The target is a PLAT domain-containing protein from Brevibacillus.

Target sequence: MKRLGISTVLAFALMLSGASAYASENLQNSNQIEPLASYTYKVTIKTNNADDAGTNSKIQIKLHGSKKDSPWTTLDSAGDDFEQGATGVYYVTASAVLGSIQKIEIKSDGKGNKPGWLPYSFVIQKDTSTWKFYNDKWIGDNGPETVTLTR

Starting minibinder sequence: QNAGDTAAEKRRREELRSRFQELFQRMQQQLYQQIEEAAEAGESSEKLRELERQLDALEALYDEFQRRLSSQSPDEVEAFLEQIERAAAQ

The two are predicted to dock like this:
């Protein structure tokens, strides 16, 4: 099996970065961690900045852990949700510890006048653990749709 | 942003997005495999942290690609992707 030159890719990417100073500064604020409820998972979602990538459809998520699955949770915040190019933060509360998050399901009701949605990343956090899922597909642009993302 | 894109340019951006996603997933899977193998072999904590840092950097490249995909012309994005592809082939 042919191996990819990941080290060369990362060396290339580093030479292009002008933002390394900003990343190190954000790590200095670790003492501001707010405790989450014992079974609450933080979900950070980035919507692509492509034309029409935002949605006003109802979006739900389900977390599939090694020990247990969360219920379906509607992703709704105080502000506008899933705008083109935006980052949103949501919370999923389960009835028990889920373990390692192995896959997630994303459900769109495909309704509203902007039904298609192009999210590109979902970051799940609990305590010191982080699980990241990446997407390149339009969701809900042809009606209700459930998409599964696996690590 | 890309408000002035033609239909052809929008399709091209979608093709570039898919092309990068495939390469990224292969690199990500390779790093996951290396982390698993290092853990099973009982390699040092320092080795495992280095592999995790590489995974984090690869995921940062994903974010950078998405940013360029929306802020640069399709030709510029394709040139960037080709540089990544050439680096990965080495």
């Amino acid at each position: 099996m042919k191996r990819l030159g990941i080290s060369t890719v990362l060396a290339f990417a580093l030479m292009l970065s002008g933002a390394s100073a900003y990343a190190s500064e954000n790590l200095q604020n670790s003492n501001q961690i707010e405790p989450l409820a014992s079974y609450t998972y933080k979900v950070t979602i980035k919507t692509n900045n492509a034309d029409d990538a935002g949605t006003n459809s109802k979006i739900q998520i389900k977390l599939h852990g090694s020990k247990k699955d969360s219920p379906w949770t509607t992703l709704d915040s105080a502000g506008d949700d899933f705008e083109q190019g935006a980052t949103g933060v949501y919370y999923v509360t389960a009835s028990a510890v889920l373990g390692s998050i192995q896959k997630i399901e994303i459900k769109s009701d495909g309704k509203g006048n902007k039904p298609g949605w192009l999210p590109y990343s979902f970051v799940i956090q609990k305590d010191t653990s982080t699980w990241k899922f990446y997407n390149d597909k339009w969701i809900g642009d042809n009606g209700p749709e459930t998409v599964t993302l696996t690590r | 942003q890309n408000a002035g894109d033609t239909a052809a340019e929008k399709r091209r951006r979608e093709e570039l997005r898919s092309r990068f996603q495939e390469l990224f997933q292969r690199m990500q899977q390779q790093l996951y495999q290396q982390i698993e193998e290092a853990a099973e072999a009982g390699e040092s904590s320092e080795k495992l942290r280095e592999l995790e840092r590489q995974l984090d950097a690869l995921e940062a490249l994903y974010d950078e690609f998405q940013r360029r995909l929306s802020s640069q012309s399709p030709d510029e994005v394709e040139a960037f992707l080709e540089q990544i592809e050439r680096a990965a082939a080495q």

Every structure and every effect on binding described here is a computational prediction, not a measurement.

Would Y32->Q in the binder's first helix be a gain or a loss for binding? A large predicted loss. Y32 lies against the target's R151 and hydrogen-bonds to it, whereas the glutamine variant cannot be placed reliably on the target. The ring may offer arginine a broad surface that an amide cannot. The starting design remains the incumbent, the best so far.

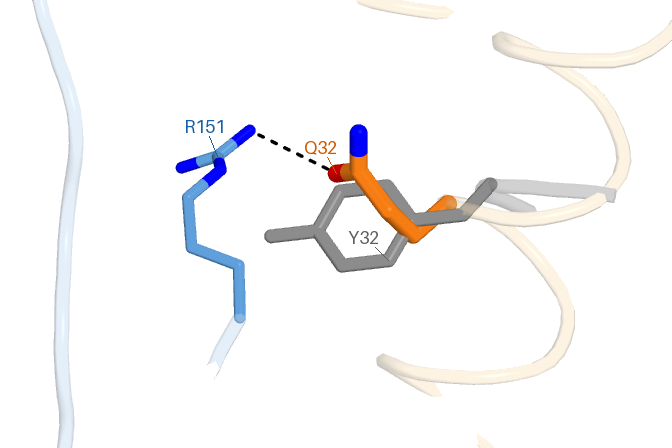
Y32->Q beside target R151, with the old side chain gray, the new one orange and the target blue. Here and below, any dashes link polar atoms that lie close in one sampled model; the discussion ignores those that don't recur across predictions.

Does E36->D, also in helix 1, make the association less stable? Yes, it is predicted to, and the mutation is dropped. E36 has no lasting contact with the target, yet shortening it leaves the binding mode uncertain. The contacts do not explain this.

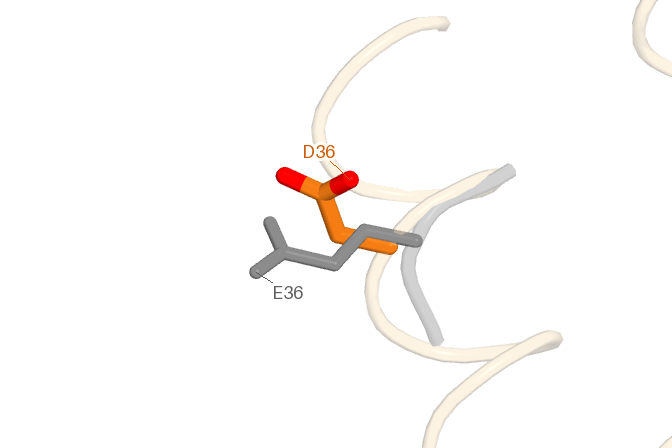
E36->D, with no target residue near enough to draw.

How does Q66->N in helix 2 compare with the incumbent in affinity? It is predicted to fall far short. Q66 hydrogen-bonds to the target's N48 and rests against its Y120, while the variant has no dependable placement. Asparagine keeps the amide but is one carbon shorter, so in these surroundings it may lack the reach.

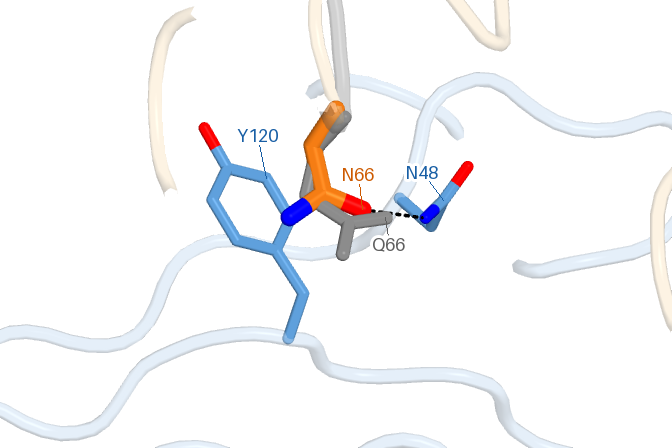
Q66->N with target N48 and Y120.

Does the binder bind better with Y32->M + Q66->I? No, it is modelled as far worse, with no clear binding mode. Neither nonpolar side chain can make the earlier hydrogen bonds to the target's R151 and N48. That is a plausible cause, though the blame cannot be divided between the mutations.

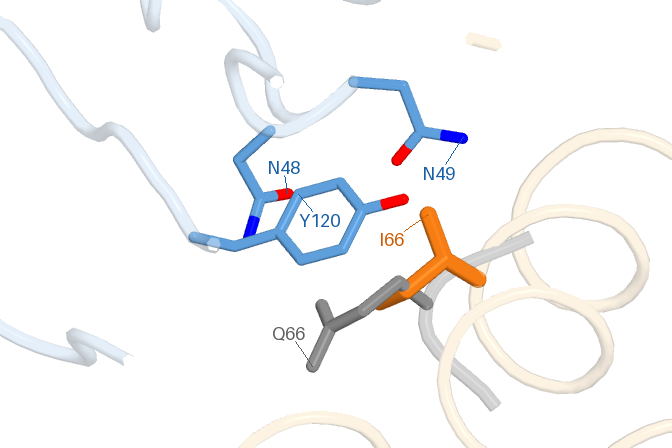
Q66->I with target N48, N49 and Y120.

True or false: with R26->M in helix 1, the binder no longer binds as well as the incumbent? True, predicted binding is weaker. R26 leans on the target's L4. Methionine might seem a natural partner for leucine, but the variant's position on the target is too uncertain to show why it fares worse.

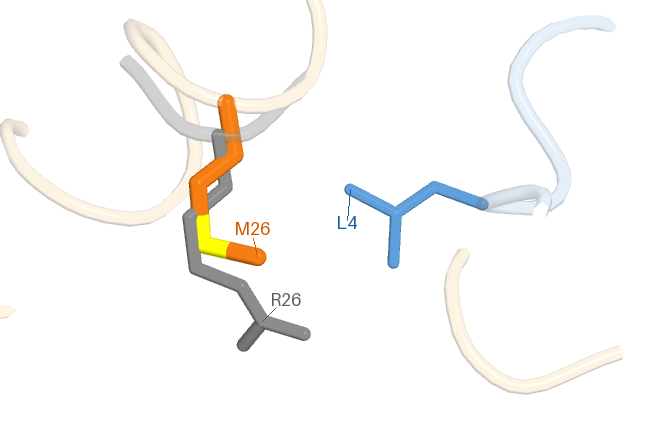
R26->M with target L4.

Would S70->N in helix 2 be a gain or a loss? A large predicted gain, and this variant becomes the incumbent. Serine simply sits against the target's N49. Asparagine keeps that contact, extends to A50 and hydrogen-bonds to N48 in the same target loop. A longer side chain that both donates and accepts hydrogen bonds seems well suited to this amide-rich patch.

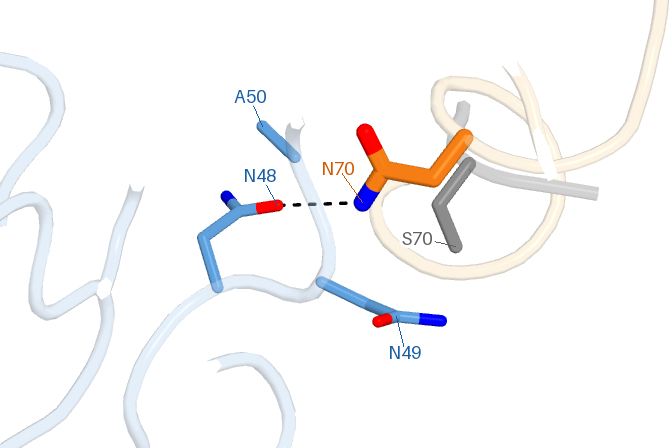
S70->N with target N48, N49 and A50.

With N70 in the binder, does E36->D make the association less stable? No, computed stability is about the same, and the incumbent stays. Neither acid holds a contact with the target, although binder A57 now meets target Y22. The mutation that hurt earlier may be tolerated because the interface is better anchored.

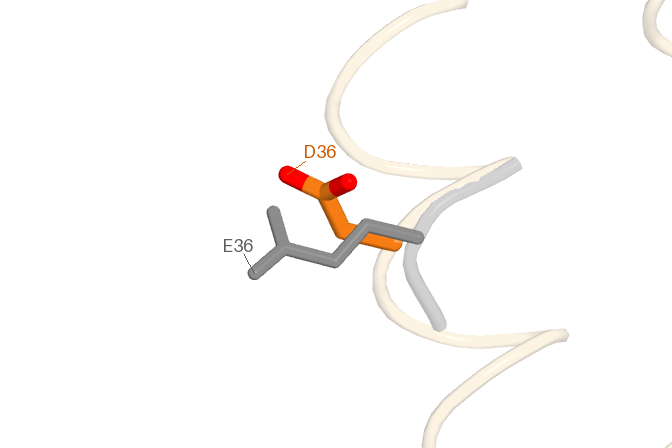
E36->D, with no target residue close enough to show.

How does Q21->F in helix 1 compare with the incumbent? It comes out ahead in predicted affinity and is carried forward. Q21 touches the target's D136 and hydrogen-bonds to the backbone of its Y134. Phenylalanine gives up that bond but spreads across target Y134, N135 and D136, and the broader coverage probably compensates. Elsewhere, binder K10 gains a salt bridge to target D51 and binder Y62 a hydrogen bond to the target's Y120 backbone, while binder R17 stops resting against D136.

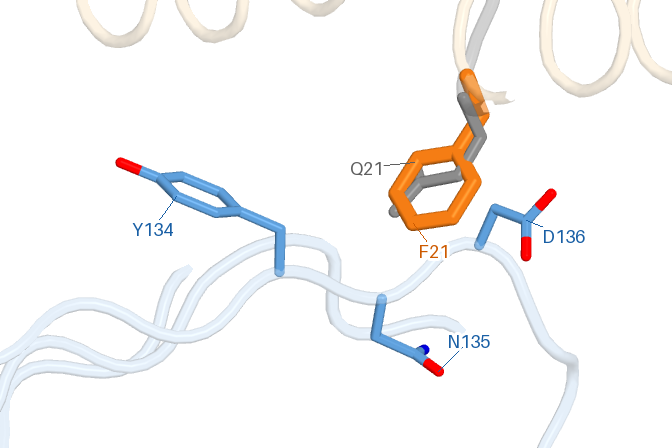
Q21->F with target Y134, N135 and D136.

Does the binder bind better with F21->T + E59->H? No, the prediction is far worse, and no reliable arrangement emerges. Threonine removes the ring that covers target Y134 to D136. In helix 2, E59 touches Y134 and forms a salt bridge with the target's K132, which histidine lacks the negative charge to replace. Either change, or both, could be responsible.

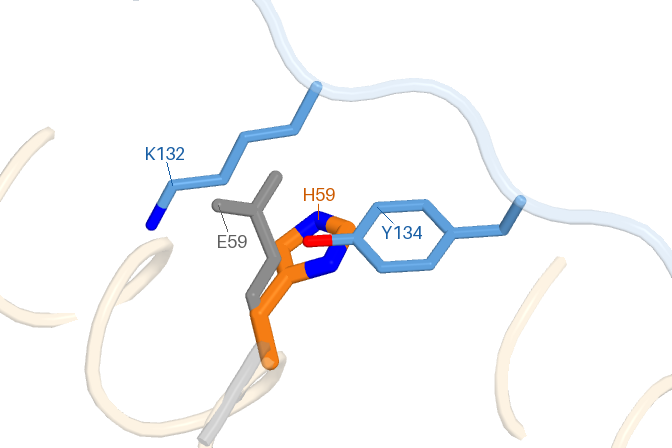
E59->H with target K132 and Y134, the variant overlaid on the earlier design's pose.

True or false: E14->Y + M27->I, both in helix 1, weakens binding? True, and the predicted drop is large. E14 lies against the target's W138 and hydrogen-bonds to it, whereas tyrosine only grazes the neighboring K137. M27 spans the target's hydrophobic L4, I6 and V9, but the shorter, branched isoleucine misses L4. Binder A57 also loses target L10. With separate patches disturbed together, neither mutation can be singled out.

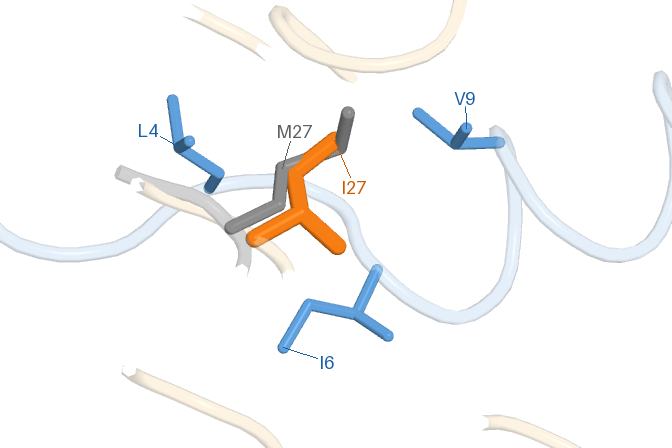
M27->I with target L4, I6 and V9.

Would Y62->R + Q66->N in helix 2 be a gain or a loss? A predicted gain, and both enter the incumbent. Like tyrosine, R62 lies against target Y120 and Y134 and hydrogen-bonds to the backbone of target Y120 and N135. Its own backbone now bonds to Y120 as well. N66 keeps glutamine's contacts and adds a hydrogen bond to target N49.

The interface also shifts elsewhere. The backbones of binder A3 and D63 gain bonds to target D51 and Y120, respectively, and binder K10 loses its salt bridge. Binder R17 settles against target D136 but loses its bond to that backbone and its contact with target L118. Since Q66->N alone does badly in the starting design, its value seems to depend on its neighbors, perhaps R62 or N70.

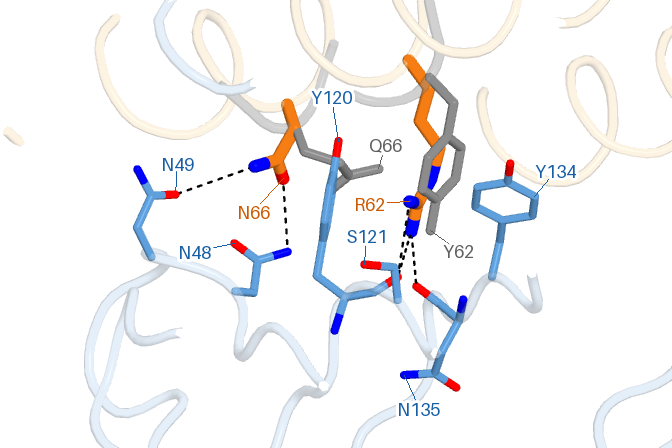
Y62->R + Q66->N with target N48, N49, Y120, S121, Y134 and N135.

Does R26->K make the association less stable? No, predicted stability hardly changes, and arginine stays. Lysine only brushes the target's L4, so close contact from this position appears dispensable. Considering the earlier methionine variant, positive charge or polarity may matter more.

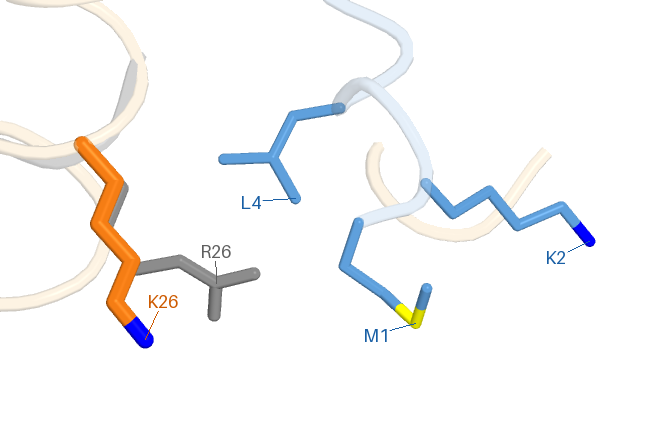
R26->K with target M1, K2 and L4.

How does R62->K measure up to the incumbent? It falls short in predicted affinity. Lysine still lies against target Y120 and Y134, but the hydrogen bonds from this position vanish, and binder Q28 loses touch with Y134. Charge alone seems insufficient: both arginine's guanidinium and the original tyrosine's hydroxyl can bond to the target backbone here.

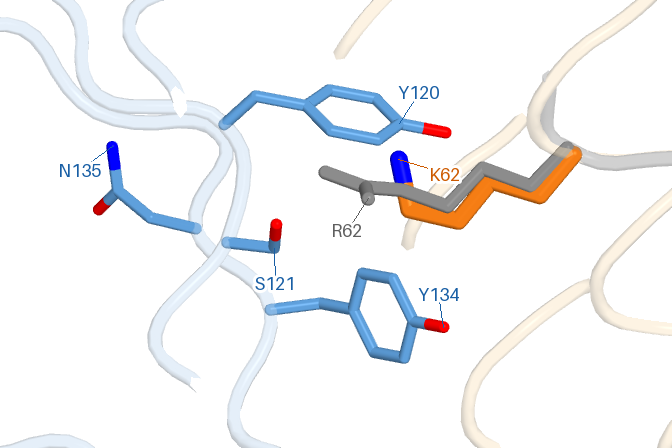
R62->K with target Y120, S121, Y134 and N135.

Does the present incumbent bind better with Y32->Q? No, it is predicted to bind about as well, so tyrosine stays. By now Y32 only skims the target's R151, and glutamine does likewise. A contact that appears important in the starting design has seemingly become marginal.

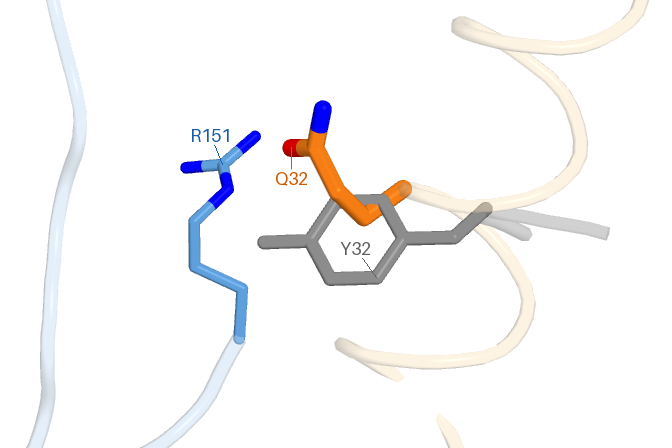
Y32->Q with target R151.

True or false: E43->A, in a binder loop, weakens binding? False, expected binding is about the same, and the incumbent stands. Neither side chain engages the target steadily. The bond from binder A3 to target D51 disappears, as it does in the previous variant, which suggests that it contributes little.

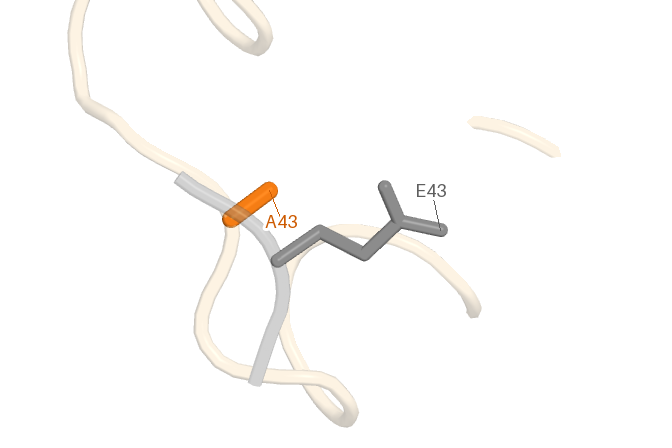
E43->A, with no target residue within drawing range.

Would Q29->Y in helix 1 be a gain or a loss? Neither, by the prediction, and it is not kept. Glutamine makes glancing contact with the target's R151, and the larger tyrosine finds no steady partner. Binder A57 again picks up target Y22 without evident benefit.

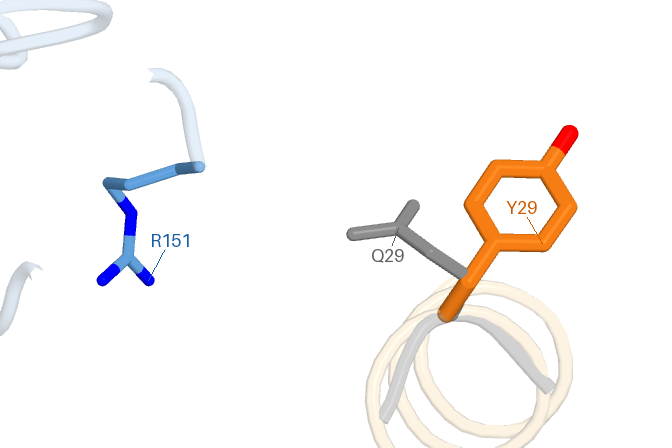
Q29->Y with target R151.

Does F21->D + Q28->L in helix 1 make the association less stable? Yes, it is predicted to be far less stable, with no trustworthy placement. Both original residues touch the target's Y134. Aspartate removes a ring and puts negative charge near target D136, which may repel it, though leucine's share in the loss is unknown.

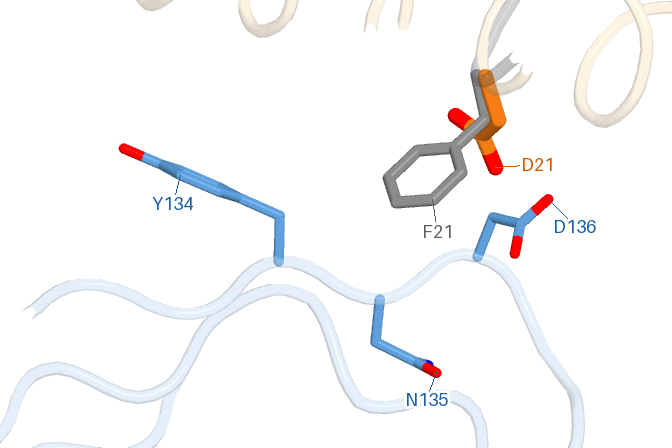
F21->D with target Y134, N135 and D136, the variant overlaid on the earlier design's pose.

The best design overall carries Q21->F + Y62->R + Q66->N + S70->N. It is predicted to bind far better than the starting design, and its interface is modelled with confidence.

Final sequence: QNAGDTAAEKRRREELRSRFFELFQRMQQQLYQQIEEAAEAGESSEKLRELERQLDALEALRDEFNRRLNSQSPDEVEAFLEQIERAAAQ

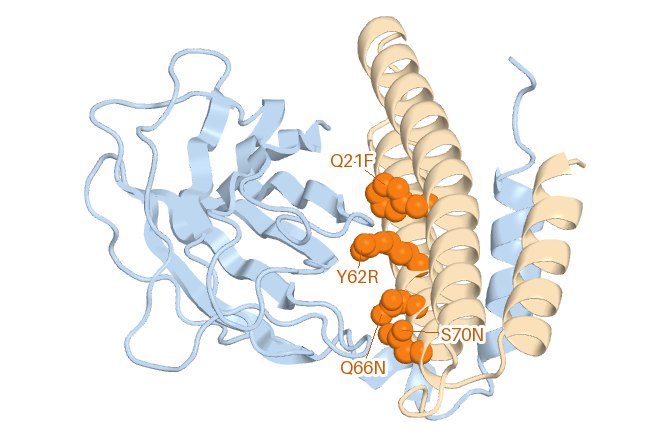
The whole final complex, with the target pale blue, the binder pale orange and the side chains that differ from the start as orange spheres.

What does this target want from a binder? At its N48 to A50 loop, the predictions favor hydrogen-bonding amides: asparagine at binder position 70, and at 66 either glutamine or, alongside R62 and N70, asparagine. Around target Y120 and Y134 to D136, they favor an aromatic ring at binder position 21 and a long side chain at 62 that can bond to the target backbone, as arginine does.

Binder E14 against target W138, E59 against target K132, and M27 against target L4, I6 and V9 look worth keeping, though the evidence comes from paired mutations. Binder F80, I84 and A87 cover more of the target's hydrophobic N-terminal helix in the model, but no variant tests them. Binder positions 29 and 43 tolerate the changes tried, as do 32 and 36 once the interface improves elsewhere.

The predictions argue against lysine at 62, methionine at 26 and shortening 66 in the starting design. They also disfavor combinations that remove the ring at 21 or replace hydrogen-bonding side chains with nonpolar ones.